Changing an antibody Fv against an ArsR family regulator

The target was an ArsR family transcriptional regulator from Burkholderiales.

Target sequence: MDKVFEALASTPRRKILAYLSETELSAGDIATRFDMTKPSLSKHLKILETAGLVKAEKRGQFVFYSLQRDSLANTLTSFVQQVCPVSTKLRKESKAIASKRS

Starting antibody, numbered sequentially along each chain: VH: EVQLVESGGGLVKPGGSLRLSCAASGFTLGNYYMHWVRQTPEKRLEWVATISITGKKTYFPDSVKGRFTISRDNAKNSLYLQMNSLRAEDTAVYYCAREGYNPDYGEWADMGVWGQGTTVTVSS VL: DIVMTQTPLSLSVTPGQPASISCKSSQRLVDSDGFTYLNWYLQKPGQSPQLLIYYVSNRFSGVPDRFSGSGSGTDFTLKISRVEAEDVGVYYCMQHRVHPITFGGGTKVEIK

In silico complex, binder last:
Amino acid sequence: MDKVFEALASTPRRKILAYLSETELSAGDIATRFDMTKPSLSKHLKILETAGLVKAEKRGQFVFYSLQRDSLANTLTSFVQQVCPVSTKLRKESKAIASKRS
Amino acid sequence: EVQLVESGGGLVKPGGSLRLSCAASGFTLGNYYMHWVRQTPEKRLEWVATISITGKKTYFPDSVKGRFTISRDNAKNSLYLQMNSLRAEDTAVYYCAREGYNPDYGEWADMGVWGQGTTVTVSS
Amino acid sequence: DIVMTQTPLSLSVTPGQPASISCKSSQRLVDSDGFTYLNWYLQKPGQSPQLLIYYVSNRFSGVPDRFSGSGSGTDFTLKISRVEAEDVGVYYCMQHRVHPITFGGGTKVEIK
């Protein structure tokens, strides 16, 4: 649980979680959206994965990240996102991507 | 295979200008932060420019700020360094560099891929 | 600017013997995120720099396990447990915590 709170105490990591809210994304997709170096993104994704908030799946030469949905940590994350309006745009973008894929 | 090849180096007089190119192959250059790093004749390494994925952020040390410009052309998969008002201390081998991927751990490192370099000499 | 100071400037090593290179920064390289932004590079004769170690101690892909990095705060060390002929070249530390990104002055490693 301490790792979950540490992971959520970071604005970049909360933005990443919001952007993943409705669809999985590759590390490249996330890096491009936030104009972030790959090393910096890798560190954030490792912190999120270690906290049990995201999972990684290798598909060929790409790694895709998605939310870990079935945990108390994910319930807490959803609450934080609802009370933080900075995430609203990113959640809408995630939903638009998901709708295009379905 | 991932490869970076610099070109455009040469001899130029102080106060002159030169444009360096870095051609990327095996990856899409526009998906990466890219850097220019130079190596002086004394073998010191100096960072000289960075461009972000979107190109909205560019960074330079004070030694070249205002004189050098970094850009890229995604259609040509190429990175550029425009060098103006050149000085003798700009004499160096210029490398372009990309973020590097470590597949053993699924991790990224800064400046993990380097080109072969192109030599710039600024002399009277 | 963060000044990176490497010692020694050059090092002559008997093949198979250990080597140790020090890098000291003028400011701490750990950021508020808990990560320490220090890399090590090797430039072999006639070649471009190549990445050996990132974030203090992580070996890059293809780097032999005889290379190890350690340190914290402002003091960092690269160790080669058994120097081989292919390890000859100039070693550089680099910080990328803050701009400007800065390199150490280099340590030349030779076989005697």

All structures and outcomes were computed rather than measured, with each effect on binding estimated by scoring the interface of a modelled complex.

The first mutant changed heavy-chain glutamate 99 to glutamine and heavy-chain glutamate 107 to threonine. Glu99 had lain against target Thr37, Lys38 and Pro39, holding Lys38 by a salt bridge and a hydrogen bond to its backbone, while Glu107 had only grazed target Ser42. The predicted effect was strongly negative. The model could not place this antibody reliably, so its new contacts were unknown. Glutamine resembles glutamate in shape but has no charge, which made the loss of the salt bridge a plausible cause.

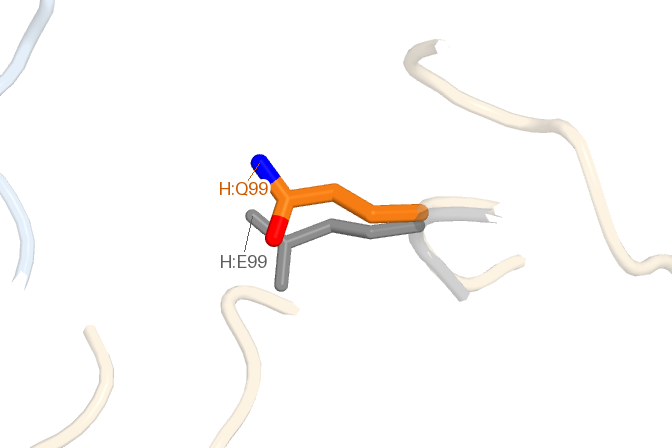
Heavy-chain glutamate 99 to glutamine, with the old antibody overlaid on the new pose; close-ups show old side chains in gray, new ones in orange and target residues in blue, though none is near enough here. Each close-up shows one of several predicted models, with close polar atoms joined by dashes; the discussion ignores those that don't recur across predictions.

Next, heavy-chain tyrosine 33 was changed to asparagine and light-chain phenylalanine 35 to tyrosine. Tyr33 had covered target Asp35, Met36 and Thr37 and hydrogen-bonded to the Asp35 backbone, and Phe35 had rested against target Lys43. This mutant was predicted to bind far more weakly, and its position was uncertain. Asparagine was probably too short to replace a ring spanning that target loop, although the added light-chain hydroxyl may also have mattered.

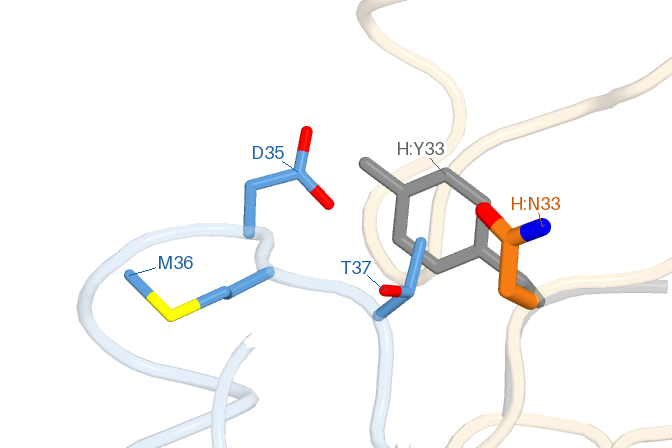
Heavy-chain tyrosine 33 to asparagine, beside target Asp35, Met36 and Thr37.

The third mutant combined heavy-chain isoleucine 53 to tyrosine with heavy-chain tryptophan 108 to arginine. Ile53 had touched target Ala31 and Thr32, its backbone bonding to target Asp35. Tryptophan 108 had leaned on target Lys38 and Pro39, with a backbone hydrogen bond to target Ser42. The pair was predicted to be severely damaging, and no dependable binding geometry emerged. Replacing fitted nonpolar side chains with a bulkier ring and a positive charge near target Lys38 could have spoiled either patch.

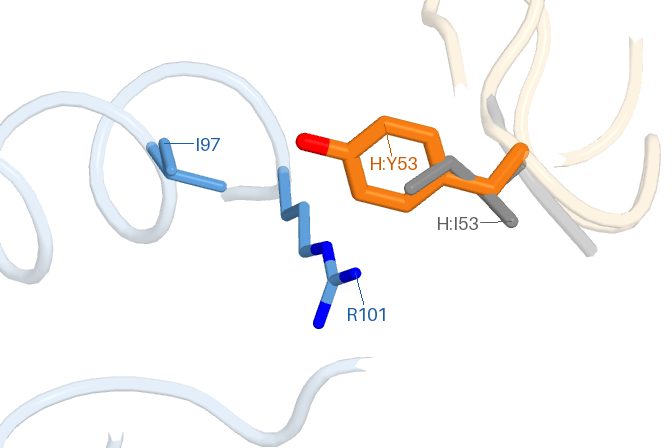
Heavy-chain isoleucine 53 to tyrosine, with the old antibody overlaid on the new pose and target Ile97 and Arg101 drawn.

Heavy-chain glutamate 107 to phenylalanine was then paired with light-chain tyrosine 55 to arginine. Glu107 had brushed target Ser42, and Tyr55 had lain against target Lys43. By the score this mutant was far inferior, and its contacts could not be trusted. An arginine near the target lysine may have been repelled, particularly as the other change removed a negative charge.

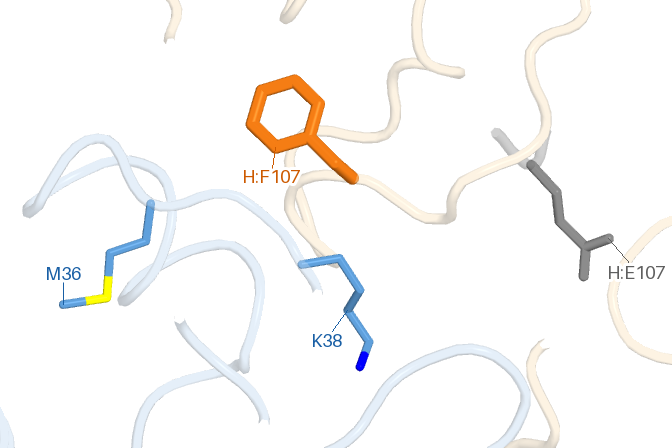
Heavy-chain glutamate 107 to phenylalanine, with the old antibody overlaid on the new pose and target Met36 and Lys38 drawn.

The fifth mutant changed both heavy-chain tyrosine 33 and light-chain phenylalanine 35 to proline. Their rings had contacted the target's Asp35 to Thr37 loop and Lys43, respectively. The changes were predicted to destabilize the complex greatly, leaving no well-defined arrangement. Proline has no aromatic surface and constrains the backbone, so it may have both removed contacts and distorted the binding loops.

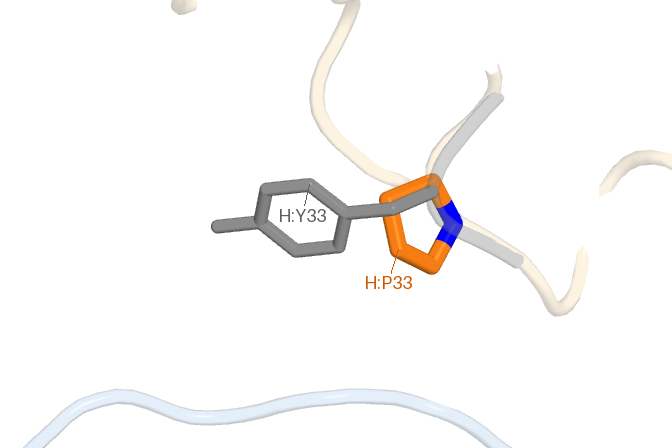
Heavy-chain tyrosine 33 to proline, with the old antibody overlaid on the new pose and no target residue in drawing range.

In the sixth mutant, heavy-chain isoleucine 53 went to asparagine and heavy-chain aspartate 110 to serine. Ile53 had sat on target Ala31 and Thr32, whereas Asp110 had scarcely reached target Pro39. The predicted effect was negative, and the modelled placement was unreliable. A polar amide was probably a poor partner for the methyl groups of that target helix, though the serine's share could not be separated.

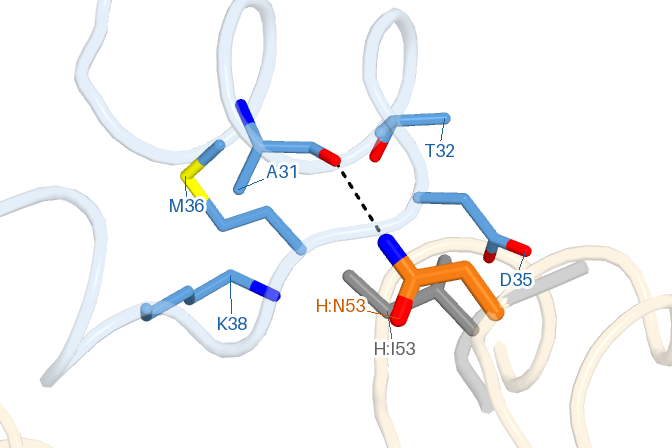
Heavy-chain isoleucine 53 to asparagine, near target Ala31, Thr32 and Asp35.

Heavy-chain tyrosine 32 to tryptophan came with heavy-chain alanine 109 to glycine. Tyr32 had flanked target Lys38, and Ala109 had made marginal contact with target Pro39. Much weaker binding was predicted, with no trustworthy structure to inspect. The larger ring may have crowded the lysine, or glycine may have loosened the third heavy-chain binding loop.

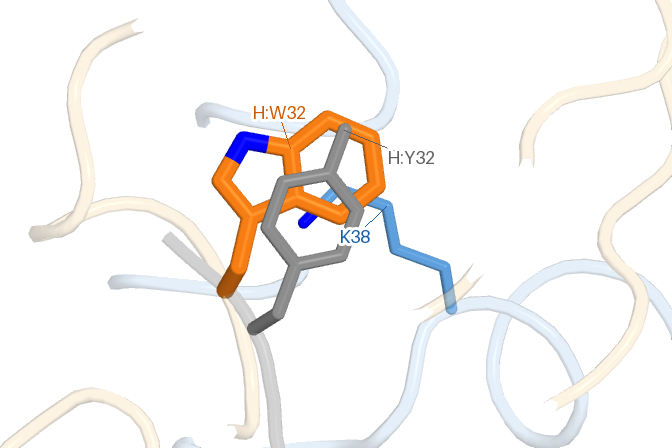
Heavy-chain tyrosine 32 to tryptophan, beside target Lys38.

The eighth mutant carried heavy-chain isoleucine 53 to leucine and heavy-chain glutamate 99 to aspartate. Ile53 had met target Ala31 and Thr32, and Glu99 had paired with target Lys38. These changes were predicted to be highly damaging, and the model settled on no clear pose. Since both preserved chemical character, geometry seemed important: leucine branches at a different carbon, and aspartate has a shorter reach.

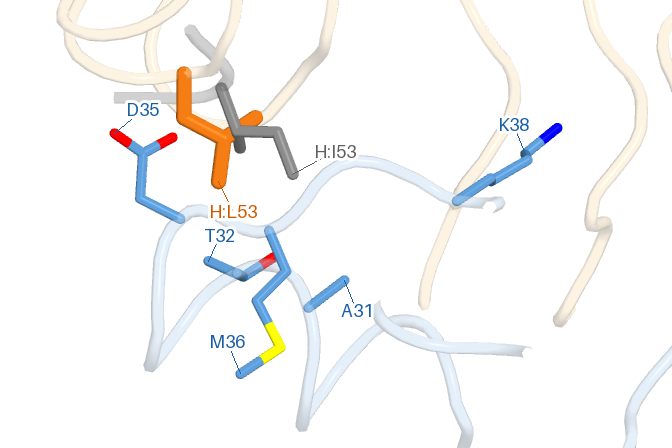
Heavy-chain isoleucine 53 to leucine, near target Ala31, Thr32 and Asp35.

Another mutant changed heavy-chain tyrosine 33 to tryptophan and heavy-chain isoleucine 53 to proline. Both old residues had hydrogen-bonded with target Asp35 while touching residues near it. The result was greatly inferior by the score, and the interface could not be defined. Tryptophan lacks tyrosine's hydroxyl and proline lacks a backbone amide hydrogen, so either could have disrupted the bonding around Asp35.

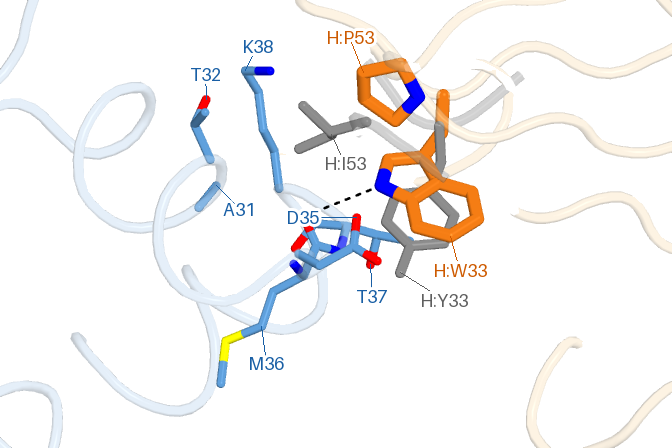
Heavy-chain tyrosine 33 to tryptophan and isoleucine 53 to proline, with target Ala31, Thr32 and Asp35 through Lys38.

The tenth mutant changed heavy-chain aspartate 110 to glutamate and light-chain aspartate 33 to glutamate. Asp110 had just reached target Pro39, and Asp33 had formed a salt bridge with target Lys43. This antibody was predicted to bind far more tightly, and it replaced the starting sequence as the working design. Light-chain Glu33 now bridged both target Lys43 and Arg13 and lay against target Ile47, while heavy-chain Glu110 only skimmed target Thr37 and Pro39. Heavy-chain Tyr101 also gained contact with target Gln61 and Phe62, including a hydrogen bond to the Gln61 backbone. The longer reach of Glu33 offered a likely explanation, although neither change was tested alone.

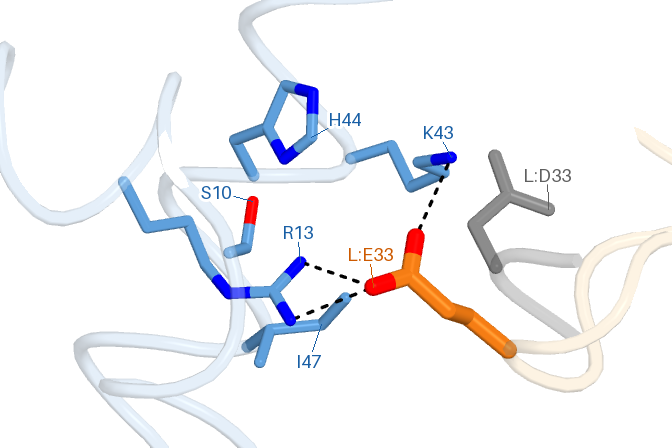
Light-chain aspartate 33 to glutamate, near target Arg13, Lys43 and Ile47.

On that background, heavy-chain serine 52 was changed to histidine and heavy-chain glutamate 110 to valine. Ser52 had hydrogen-bonded to target Asp35, and Glu110 had lightly touched target Thr37 and Pro39. The predicted effect was sharply negative, with no credible placement. A histidine ring may not have fitted where a small hydroxyl served, and valine also removed a charge.

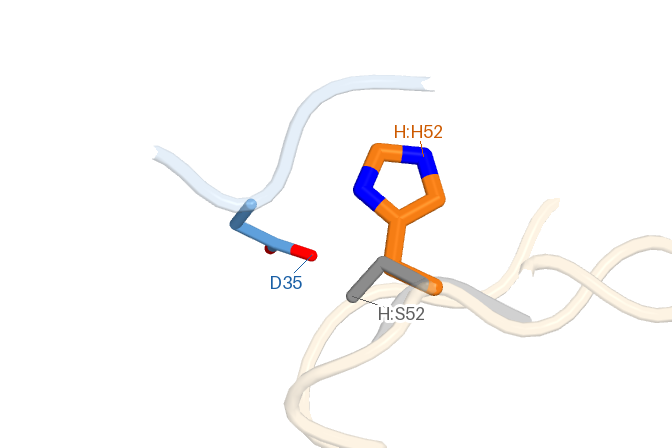
Heavy-chain serine 52 to histidine, beside target Asp35.

The twelfth mutant changed heavy-chain asparagine 31 to aspartate and heavy-chain threonine 58 to isoleucine. Asn31 had bonded to target Lys38 through its own backbone, and Thr58 had made no consistent target contact. The pair was predicted to be advantageous and joined the working design. Asp31 kept the backbone bond, Ile58 had no lasting contact, and heavy-chain Lys57 lost its packing against target Asp35. These contacts did not explain the gain, though extra negative charge near the target lysine may have helped.

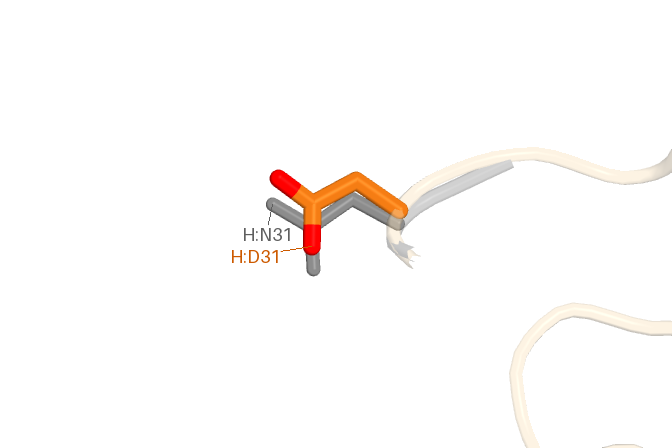
Heavy-chain asparagine 31 to aspartate, with no target residue in drawing range.

Heavy-chain aspartate 31 to tyrosine was then combined with light-chain glutamate 33 to aspartate. Asp31 had supplied the backbone bond to target Lys38, and Glu33 had engaged target Arg13, Lys43 and Ile47. A large destabilization was predicted. Tyr31 retained the backbone bond and heavy-chain Glu99 gained packing on target Thr37, but light-chain Asp33 reached only Lys43, and heavy-chain Tyr101 lost target Gln61 and Phe62. This supported the value of the longer acid, without excluding a cost from the tyrosine.

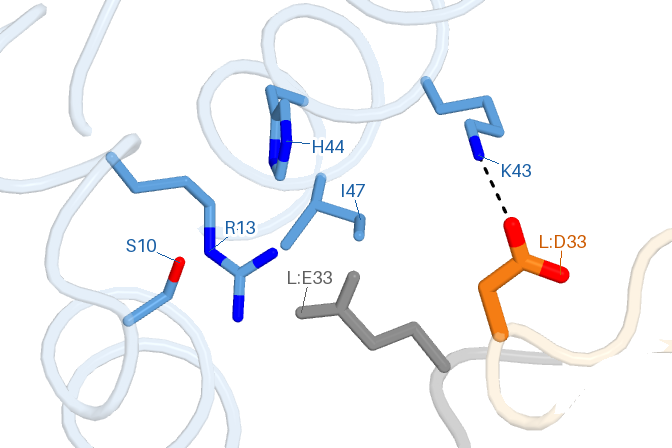
Light-chain glutamate 33 to aspartate, near target Arg13, Lys43 and Ile47.

The fourteenth mutant changed both heavy-chain tyrosine 33 and heavy-chain glutamate 110 to aspartate. Tyr33 had spanned target Asp35 to Thr37, and Glu110 had grazed target Thr37 and Pro39. It was predicted to bind much more weakly than the working design, and its pose remained unresolved. Losing the tyrosine was again a likely cause, perhaps worsened by placing an acid beside target Asp35.

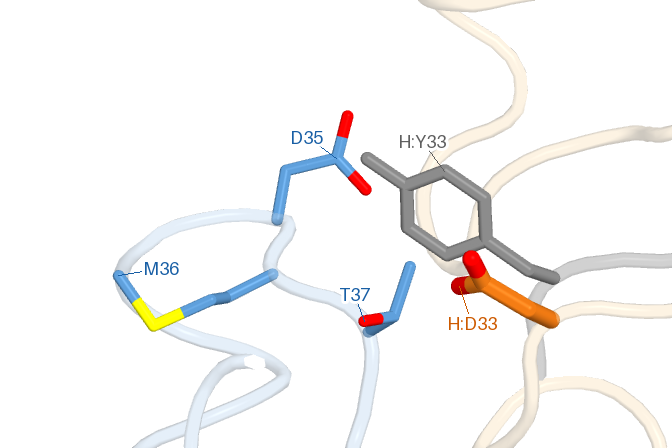
Heavy-chain tyrosine 33 to aspartate, beside target Asp35, Met36 and Thr37.

Next came heavy-chain tyrosine 105 to asparagine and light-chain valine 56 to glutamate. Neither old residue had touched the target consistently. The mutant was superior by the score and became the working design. Neither new residue made a steady contact, although light-chain Tyr55 gained packing against target Pro39. The cause was unclear, but a shift in loop shape or longer-range attraction to the target's basic residues was possible.

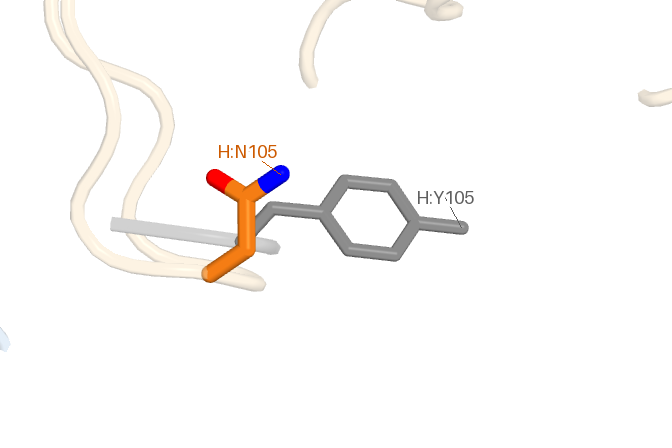
Heavy-chain tyrosine 105 to asparagine, with no target residue in drawing range.

The sixteenth mutant changed heavy-chain glutamate 99 to alanine and heavy-chain glycine 106 to serine. Glu99 had held target Lys38 and touched Pro39, while Gly106 had lain just within reach of target Ser42, Val63 and Tyr65. The changes were predicted to be very damaging, and no reliable complex resulted. Alanine could not form the salt bridge, which probably mattered, and serine may have restricted or crowded the loop.

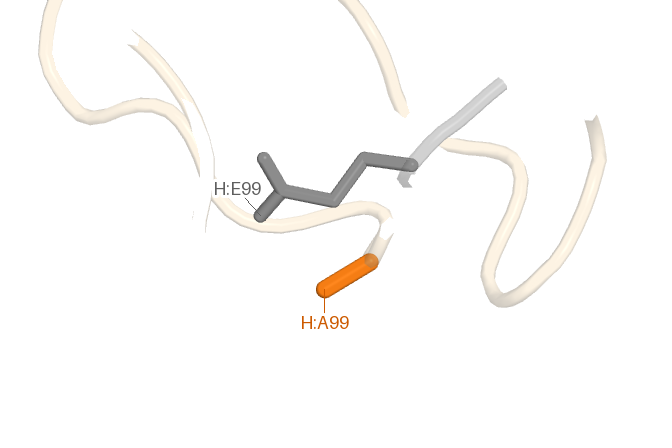
Heavy-chain glutamate 99 to alanine, with the old antibody overlaid on the new pose and no target residue in drawing range.

Heavy-chain tyrosine 101 to arginine was paired with light-chain tyrosine 37 to leucine. Tyr101 had rested on target Gln61 and Phe62 and bonded to the Gln61 backbone, and Tyr37 had hydrogen-bonded to target Lys43. The predicted effect was negative, so the working design stood. Arg101 merely brushed target Gln61 and Val63, and Leu37 had no persistent contact. Heavy-chain Trp108 gained packing on target Ser42, but heavy-chain Pro103 lost its backbone bond to target Lys58 and light-chain Tyr55 its packing on target Pro39. Removing either tyrosine could have contributed.

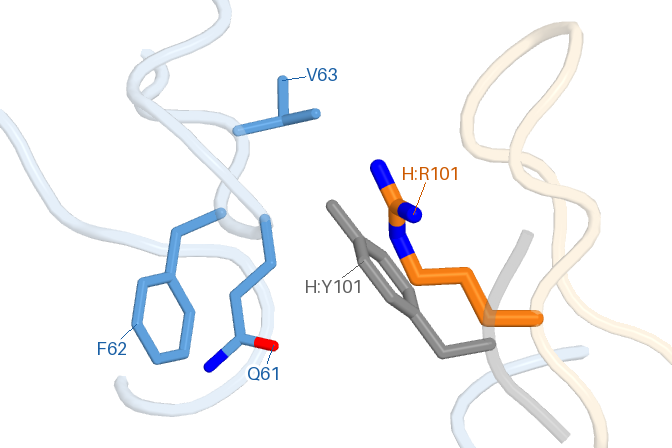
Heavy-chain tyrosine 101 to arginine, near target Gln61, Phe62 and Val63.

The best design overall was the fifteenth mutant, which had a confidently modelled interface and was predicted to bind far more tightly than the start. It carried heavy-chain Asp31, Ile58, Asn105 and Glu110, with light-chain Glu33 and Glu56.

Final sequence: VH: EVQLVESGGGLVKPGGSLRLSCAASGFTLGDYYMHWVRQTPEKRLEWVATISITGKKIYFPDSVKGRFTISRDNAKNSLYLQMNSLRAEDTAVYYCAREGYNPDNGEWAEMGVWGQGTTVTVSS VL: DIVMTQTPLSLSVTPGQPASISCKSSQRLVDSEGFTYLNWYLQKPGQSPQLLIYYESNRFSGVPDRFSGSGSGTDFTLKISRVEAEDVGVYYCMQHRVHPITFGGGTKVEIK

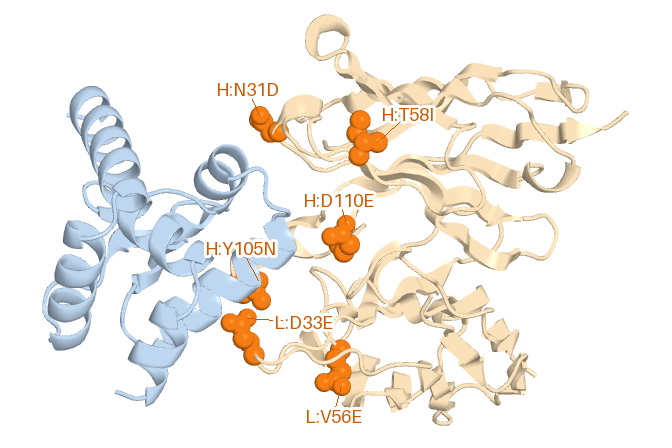
The final complex, with the target in pale blue, the antibody in pale orange and side chains that differ from the start as orange spheres.

Taken together, the predictions favored acids long enough to reach the target's basic residues, with aromatic rings alongside. Target Lys38 was held by heavy-chain Glu99 and flanked by heavy-chain Tyr32 and Trp108. Target Lys43 met light-chain Asp31, Glu33, Phe35 and Tyr37, with Glu33 also reaching target Arg13, and heavy-chain Glu107 paired with target Lys46. Target Asp35 instead took hydrogen bonds from heavy-chain Tyr33, Lys57 and the small, polar Ser52 and Thr54. Heavy-chain Ile53 supplied nonpolar packing at target Ala31 and Thr32, and heavy-chain Tyr101 a ring at target Gln61 and Phe62.

The predictions disfavored every mutant that replaced heavy-chain Tyr33, Ile53 or Glu99, even conservatively, as well as those with arginine or proline in place of contacting rings, added bulk at heavy-chain position 52, or a shortened acid at light-chain position 33. Because changes always came in pairs, each single-position preference remained an inference. The favored pattern was to preserve the central contacts while extending or adding acids around them.